# Substitutions in a nanobody against an HTH cro/C1-type protein

The target is an HTH cro/C1-type domain-containing protein from Bacillota: MDYKVQLNKRKTGENIYFLIEQSKYTREDVADYLQLASPRVIYDWENGTKMPSTENLFNLAKLFKVQIEDILAI

The starting nanobody, numbered sequentially along its chain, is: QVQLQESGGGLVQPGGSLRLSCIASGRIFSINRMGWFRQVPGKERTFVSGINLISDYTYYVNSVKGRFTISRDRAKNTVYLQMNSLKPEDTAVYYCAADDRVEYRKYWGQGTQVTVSS

Folding the sequences together gives this model.
């Protein structure tokens, strides 16, 4: 039996950073799409201080046409 | 405030090389990422390469992967973009950018022209 996988907030944040930087979207665009109060929340994800909620992960994956597992890192 | 100064642009033939430099000054201790964007006249500025200054992770868009190498000199607060095997489609103004994790904003340099022509 393998042990439970632990998510890595820092590496997840780097994946989010790269997805946004190579896209046509600003952090304001992404925040508007996700209906966030502020783009600062996205910076917190990119910097690894917070993890997106499940709903935000799903919609990020939809926006960038990737799988949730392409965003989440271990 | 953070100031970014690019240098190293110029005119080169296809297949040639250039090394871009970006020196950061000011309140730089809160800068956690630096990178390079480029812009062709009449088009949007697009990401080229980046580096996380804390972890040293590097990022490259597919069109430059294997040809460009981003690096940094911690002591000089400088980020480099070594550009090899240059193509005419690499012709653009190259901008240095820095991300501030405290002010939640991006800073930009003035840009340096890279021209690749026969």
């Amino acid at each position: 039996m393998d042990y439970k996988v632990q998510l890595n907030k820092r590496k997840t944040g780097e994946n989010i950073y790269f997805l946004i930087e190579q896209s046509k979207y600003t952090r304001e665009d992404v925040a508007d799409y996700l209906q966030l109060a502020s783009p600062r929340v996205i910076y917190d994800w990119e910097n690894g201080t917070k993890m997106p909620s499940t709903e935000n992960l799903f919609n990020l994956a939809k926006l960038f046409k990737v799988q949730i597992e392409d965003i989440l890192a271990i | 405030q953070v100031q970014l100064q690019e240098s190293g642009g110029g005119l080169v033939q296809p297949g040639g090389s250039l090394r871009l430099s970006c020196i950061a000054s000011g309140r730089i201790f809160s800068i956690n990422r630096m990178g390079w964007f480029r812009q062709v006249p009449g088009k949007e500025r697009t990401f080229v390469s980046g580096i996380n200054l804390i972890s040293d992770y590097t990022y490259y868009v597919n069109s430059v992967k294997g040809r460009f190498t981003i690096s940094r000199d911690r002591a000089k607060n400088t980020v480099y973009l070594q550009m090899n095997s240059l193509k005419p489609e690499d012709t653009a103004v190259y901008y240095c950018a820095a991300d501030d994790r405290v002010e939640y904003r991006k800073y930009w340099g003035q840009g340096t022209q890279v021209t690749v022509s026969s």

All structures and outcomes here are computed predictions, not measurements, and real binding may differ.

## 1. Y57K and Y104D

The binder's Tyr57 (CDR2) rests against target Lys11 and Glu14, and its Tyr104 (CDR3) against target Arg40 and Tyr43. The mutant is predicted to bind worse than the starting design, which remains the baseline. Lys57 keeps only target Glu14, while Asp104 forms a salt bridge with target Arg40 and still meets Tyr43. The charge pair apparently cannot repay the lost aromatic surface.

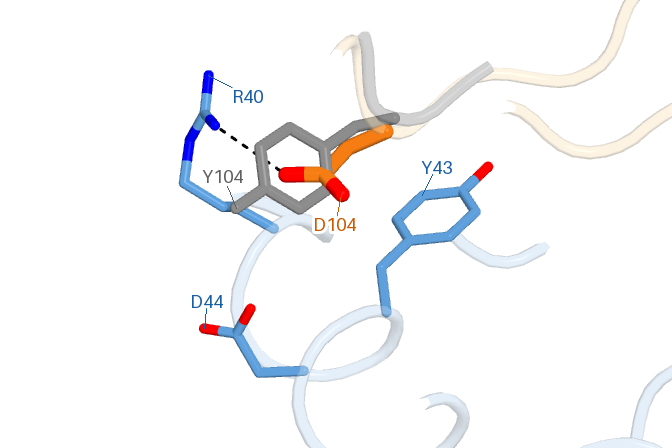
Y104D beside target Arg40, Tyr43 and Asp44, with the old side chain gray, the new orange and target residues blue. Dashes in these pictures mark polar contacts in a single prediction; the text goes by what most predictions agree on, which may be fewer bonds.

## 2. I54N and R101Y

Binder Ile54 (CDR2) has no stable contact, and Arg101 (CDR3) only grazes target Asn47. Predicted affinity rises, and both substitutions enter the baseline. Asn54 stays uninvolved, while Tyr101 lies against target Asn47, which loses its hydrogen bond to binder Arg33. The ring's packing is a plausible cause, though neither substitution is tested alone.

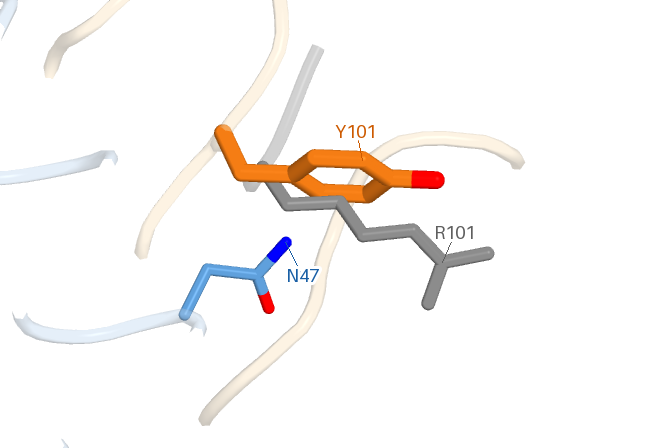
R101Y beside target Asn47.

## 3. R33I and Y59F

Binder Arg33 (CDR1) forms a salt bridge with target Glu14, contacts Tyr17 and Glu46, and hydrogen-bonds to the Glu46 backbone. Binder Tyr59 (CDR2) covers target Glu14, Tyr17 and Phe18, hydrogen-bonding to the first. The predicted effect is about neutral, and the baseline stands. Both new residues keep some packing but lose the polar bonds. New links from binder Asp99 and Tyr101 to target Arg27 may compensate.

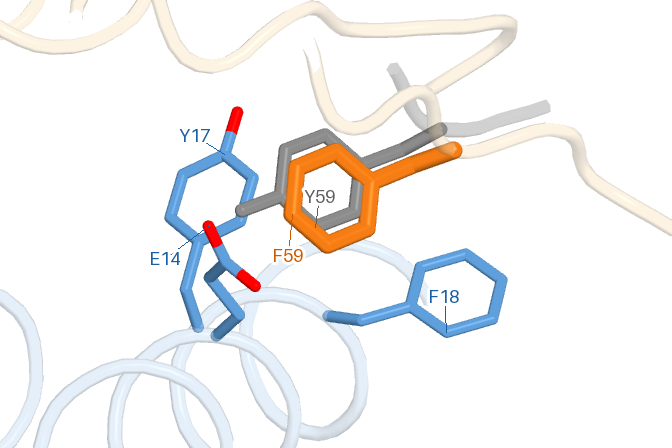
Y59F beside target Glu14, Tyr17 and Phe18.

## 4. Y101M and K106R

Binder Tyr101 touches target Asn47, and Lys106 (CDR3) pairs with target Glu21 near the like-charged Arg27. This mutant underperforms in silico. Both replacements keep those contacts, so the cause is unclear, although binder Arg33 loses its packing against target Glu46, and binder Ser55 its bond to target Glu14.

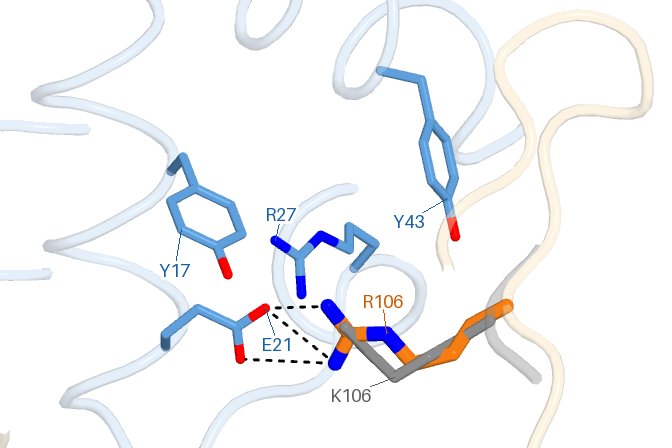
K106R among target Tyr17, Glu21, Arg27 and Tyr43.

## 5. G50P and D99S

Binder Gly50 (CDR2) brushes target Tyr17, and Asp99 (CDR3) sits near the like-charged target Glu21. Predicted affinity falls sharply. Ser99 removes that repulsion and Pro50 meets target Tyr17 and Phe18, but the binder's framework Phe47 loses contact with Phe18. Proline may distort the backbone, or the aspartate may be useful near target Arg27.

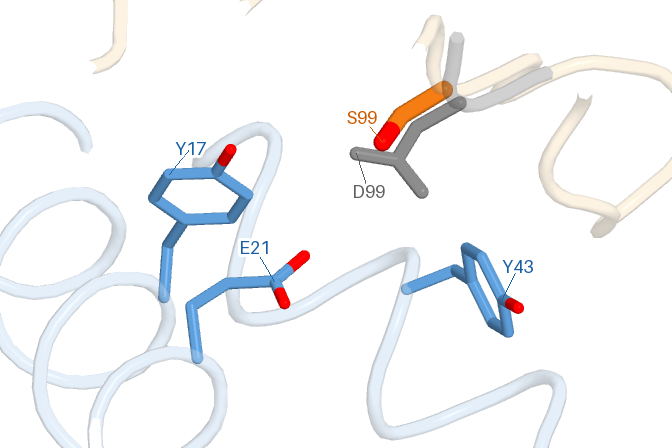
D99S near target Tyr17, Glu21 and Tyr43.

## 6. R33I and D99A

Binder Arg33 spans target Glu14, Tyr17 and Glu46, while binder Asp99 neighbors target Glu21. By the model, the mutant is far less likely to bind, and it cannot be placed reliably. Since R33I is tolerated in mutant 3, where Asp99 pairs with target Arg27, alanine may remove a needed compensation.

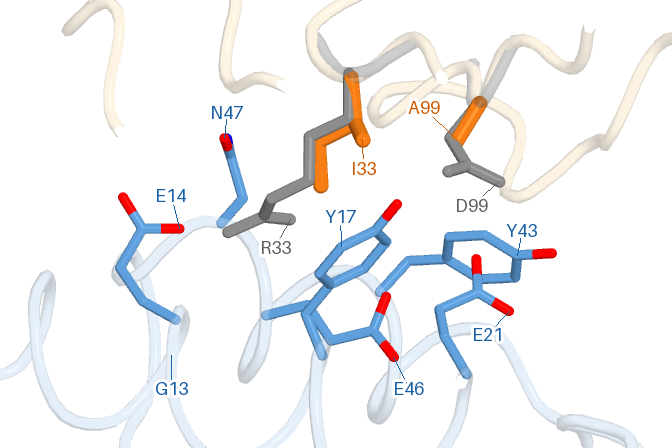
R33I and D99A overlaid on the baseline pose, near target Glu14, Tyr17, Glu21 and Glu46.

## 7. G50R and Y57E

Binder Gly50 lies just within reach of target Tyr17; binder Tyr57 contacts target Glu14 and hydrogen-bonds to Lys11. The predicted effect is strongly negative, with no dependable binding geometry. Arginine may not fit in glycine's space, and glutamate would plausibly repel target Glu14.

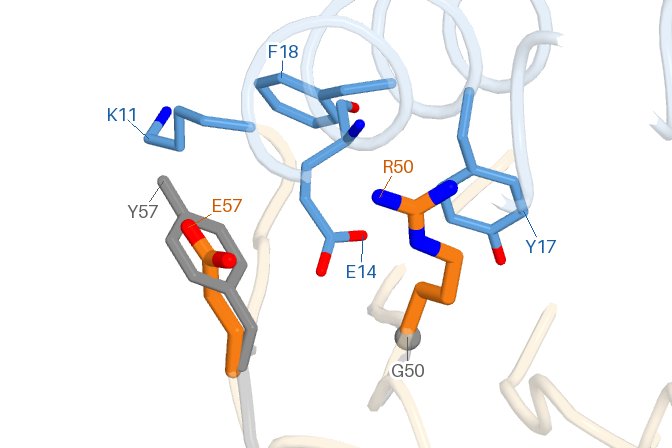
G50R and Y57E overlaid on the baseline pose, near target Lys11, Glu14, Tyr17 and Phe18.

## 8. R33H and Y101G

Binder Arg33 bonds to target Glu14 and Glu46, and binder Tyr101 leans on target Asn47. In silico, the mutant underperforms badly. His33 retains only target Tyr17, and Gly101 scarcely reaches target Asn47, which also loses its hydrogen bond to binder Asn32. Shortening both side chains probably leaves this patch poorly covered.

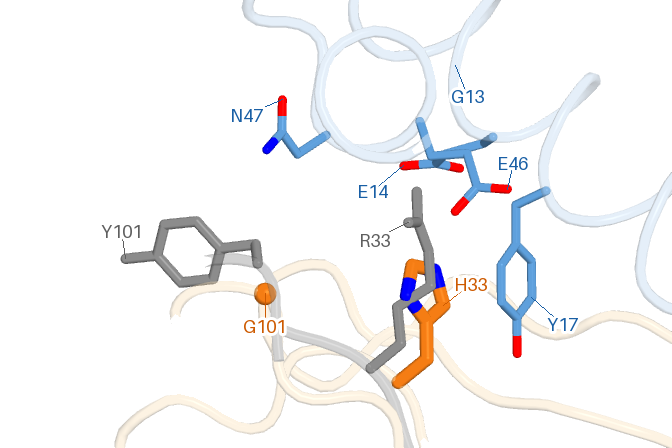
R33H and Y101G near target Glu14, Tyr17, Glu46 and Asn47.

## 9. R33F and K106Y

Binder Arg33 and Lys106 form salt bridges with target Glu14 and Glu21, respectively. With aromatic replacements, the nanobody is predicted to bind much worse. Its placement becomes uncertain, perhaps because neutral rings cannot complement these two acids.

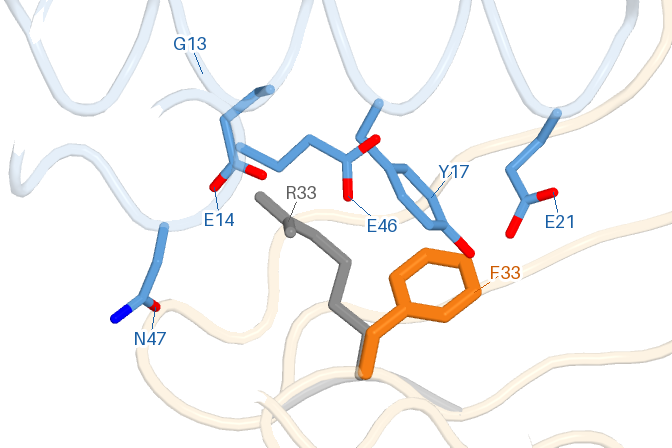
R33F overlaid on the baseline pose, near target Glu14, Tyr17 and Glu46.

## 10. Y57R and K106Y

Binder Tyr57 adjoins target Lys11 and Glu14, while binder Lys106 pairs with target Glu21. Predicted affinity falls steeply, and no trustworthy complex emerges. Tyrosine cannot preserve the salt bridge, and arginine may be repelled by target Lys11.

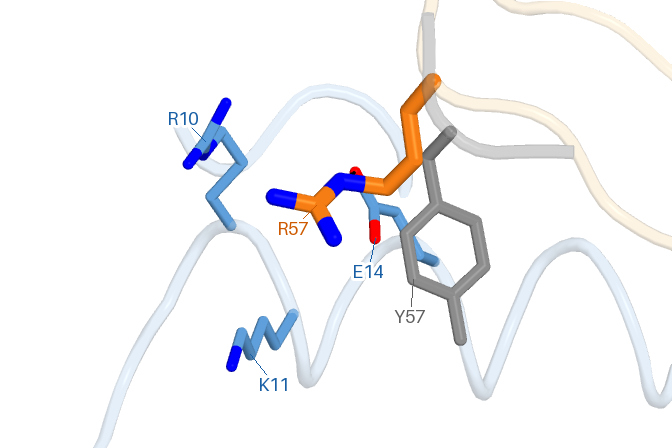
Y57R beside target Arg10, Lys11 and Glu14.

## 11. R33F and K106E

Binder Arg33 and Lys106 supply positive charge opposite target Glu14 and Glu21. The model makes this mutant much less likely to bind and finds no convincing arrangement. Besides forfeiting both salt bridges, the substitutions would set an acid against target Glu21, which probably outweighs any attraction to target Arg27.

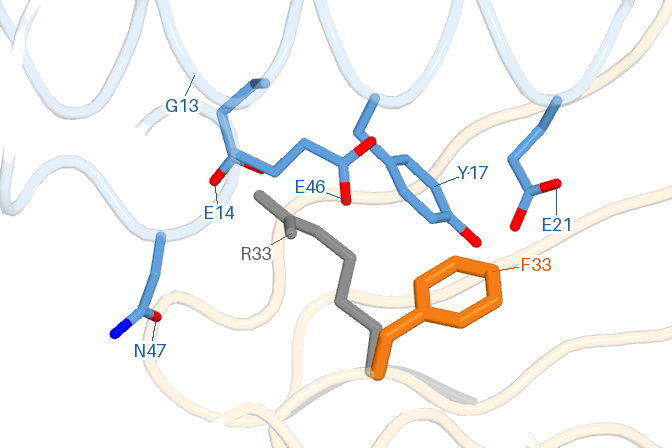
R33F overlaid on the baseline pose, near target Glu14, Tyr17 and Glu21.

## 12. F29S and S30G

Neither Phe29 nor Ser30, in the binder's CDR1, makes lasting contact with the target. The mutant outperforms the baseline in silico, and both substitutions are carried forward. The new residues also stay off the target, but binder Asp99 gains a salt bridge to target Arg27, and binder Tyr101 bonds to Arg27 and meets target Tyr43. Binder Ser55 loses its bond to target Glu14. An altered CDR1 may let CDR3 settle closer, though direct contacts do not explain how.

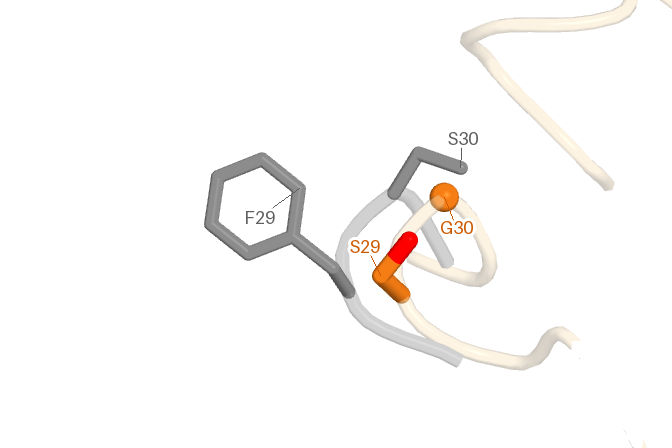
F29S and S30G, with no target residue near enough to draw.

## 13. Y57W and Y59W

Both binder tyrosines contact target Glu14, and Tyr59 also covers target Tyr17 and Phe18. Predicted affinity is essentially unchanged, so the tyrosines stay. Trp57 adds contact with target Lys11, while Trp59 preserves the packing without the hydrogen bond to Glu14. Aromatic surface seems to matter more here than that bond.

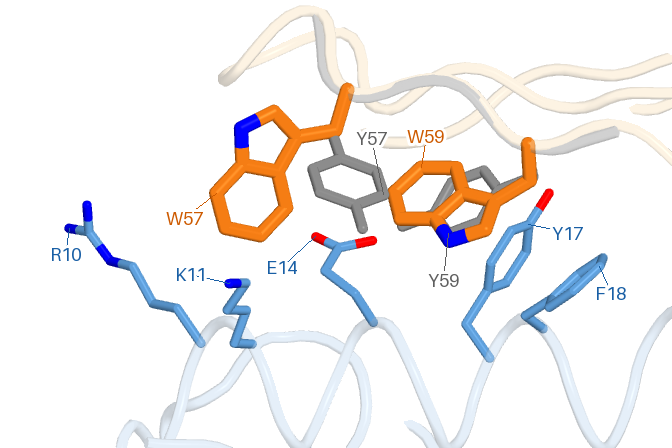
Y57W and Y59W beside target Lys11, Glu14, Tyr17 and Phe18.

## 14. Y101S and R105E

Binder Tyr101 now hydrogen-bonds to target Arg27 and Glu46 and nestles against Tyr43, Glu46 and Asn47. Binder Arg105 (CDR3) bonds to target Tyr43 through its backbone. The predicted effect is negative. Ser101 bonds only to target Asn47, and binder positions 104 and 105 lose their backbone bonds to Tyr43, suggesting a loosened CDR3.

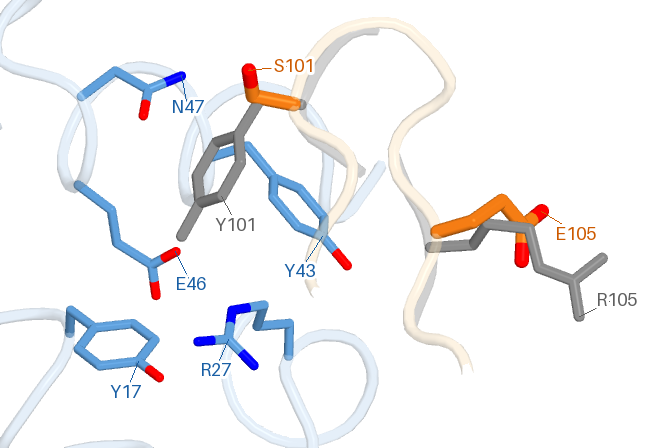
Y101S and R105E near target Arg27, Tyr43, Glu46 and Asn47.

## 15. I28T and Y101A

Binder Ile28 (CDR1) has no regular partner, whereas Tyr101 reaches target Arg27, Tyr43, Glu46 and Asn47. This pair is predicted to bind worse. Thr28 remains free and Ala101 only skims target Asn47. CDR3 also loses its salt bridge to target Arg27 and its backbone bonds to Tyr43, so the ring probably braces its neighbors.

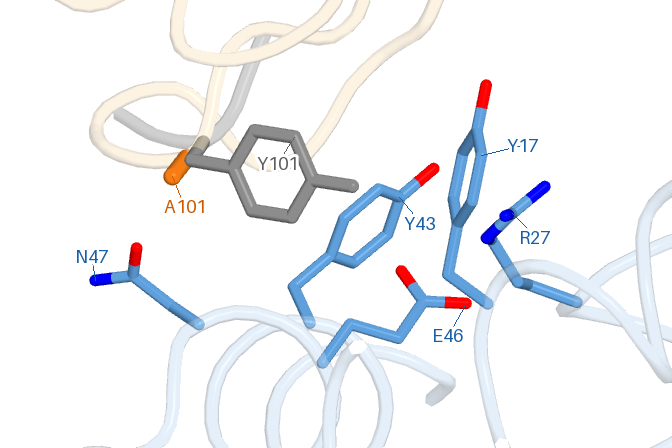
Y101A near target Arg27, Tyr43, Glu46 and Asn47.

## 16. N32S and Y101G

Binder Asn32 (CDR1) hydrogen-bonds to target Asn47, part of the patch under binder Tyr101. A large fall in predicted affinity follows. Both replacements hardly reach Asn47, and the same CDR3 links vanish as with alanine. The greater penalty may reflect the missing Asn32 bond, glycine's flexibility, or both.

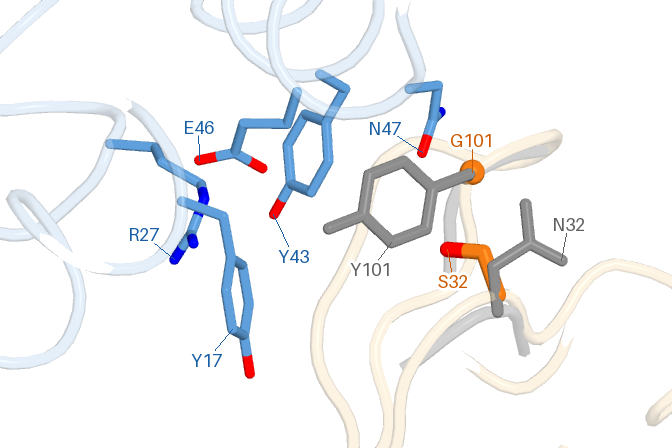
N32S and Y101G near target Arg27, Tyr43, Glu46 and Asn47.

## 17. N52D and S55Y

In the binder's CDR2, Asn52 hydrogen-bonds to target Glu14, which Ser55 lightly touches. The mutant underperforms by a wide margin in silico. The nanobody shifts, bringing both new residues toward target Asn47, and binder Arg33 trades its salt bridge with target Glu14 for one with Glu46. Repulsion between Asp52 and Glu14, or the tyrosine's bulk, could drive the move.

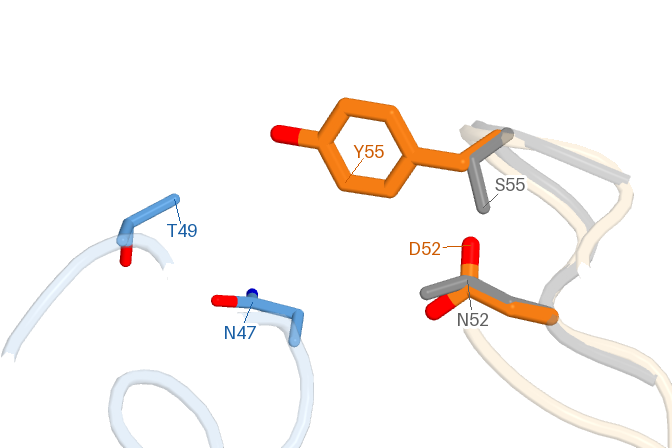
N52D and S55Y near target Asn47 and Thr49, with the old binder overlaid on the new pose.

## 18. Y59T and Y101V

Binder Tyr59 covers target Glu14, Tyr17 and Phe18; binder Tyr101 spans target Arg27, Tyr43, Glu46 and Asn47. Binding becomes less likely, by the model. Thr59 keeps only target Phe18 and Val101 only target Asn47, and the backbone bonds to Tyr43 disappear. These branched side chains appear too short to replace rings.

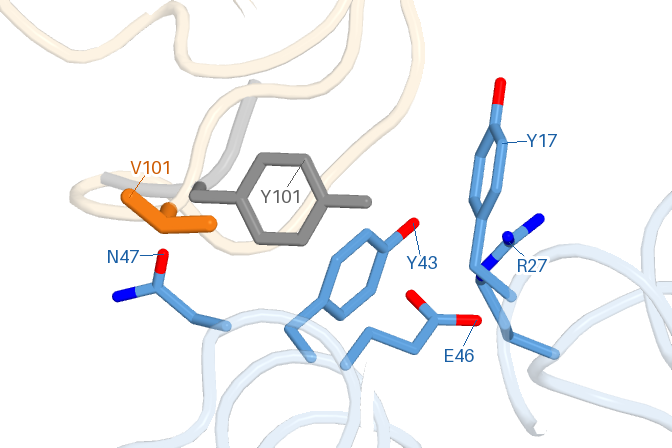
Y101V near target Arg27, Tyr43, Glu46 and Asn47.

## 19. R33Q and Y104N

Binder Arg33 engages target Glu14, Tyr17 and Glu46, and binder Tyr104 lies along target Arg40 and Tyr43. The mutant is predicted to bind far worse, and its position is unresolved. Losing a charge and an aromatic surface together probably weakens separate anchors.

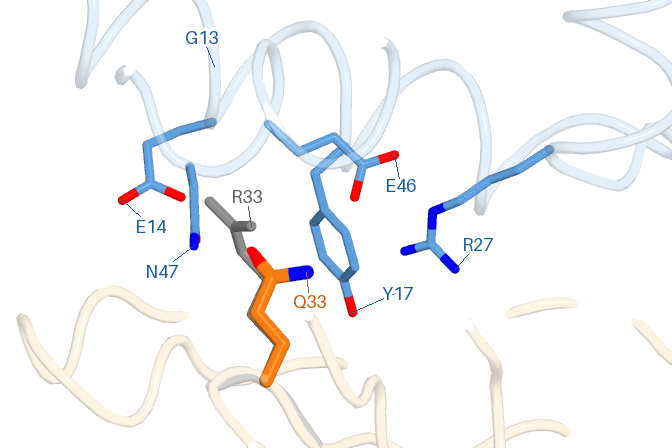
R33Q overlaid on the baseline pose, near target Glu14, Tyr17 and Glu46.

## What the predictions favor

The best design is mutant 12, which carries F29S, S30G, I54N and R101Y and is predicted to bind far better than the start, with a confidently modelled interface: QVQLQESGGGLVQPGGSLRLSCIASGRISGINRMGWFRQVPGKERTFVSGINLNSDYTYYVNSVKGRFTISRDRAKNTVYLQMNSLKPEDTAVYYCAADDYVEYRKYWGQGTQVTVSS

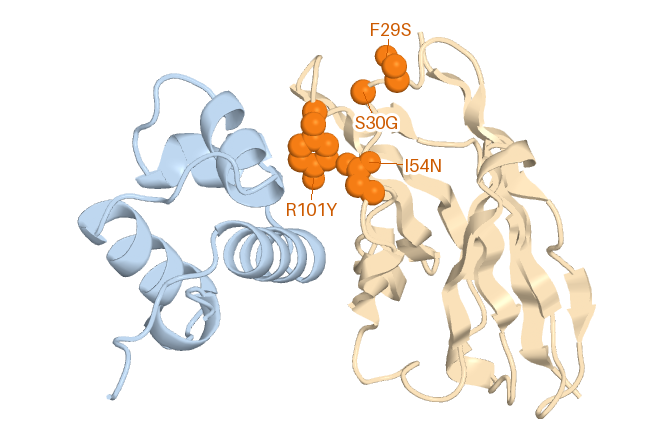
The final complex, with the target pale blue, the binder pale orange and substituted side chains as orange spheres.

The predictions favor aromatic surfaces flanked by matched charges. Along the target helix bearing Glu14, Tyr17, Phe18 and Glu21, the binder presents rings at 47, 57 and 59, a neutral hydrogen-bonding Asn52, and positive side chains at 33 and 106. Other aromatics appear acceptable at 57 and 59. Replacing Arg33 is tolerated only in a mutant that gains links to target Arg27.

Around target Arg27, Tyr43, Glu46 and Asn47, the model favors binder Tyr101, which offers both packing and hydrogen bonds, supported by Asn32, Asp99, Tyr104 and the CDR3 backbone. Small residues at binder positions 29 and 30 seem, as a pair, to help indirectly.

The predictions discourage shrinking the interface tyrosines, placing acids opposite target Glu14 or Glu21, enlarging binder Gly50, and removing salt bridges without compensation. Because the substitutions come in pairs, each preference at a single position remains an inference.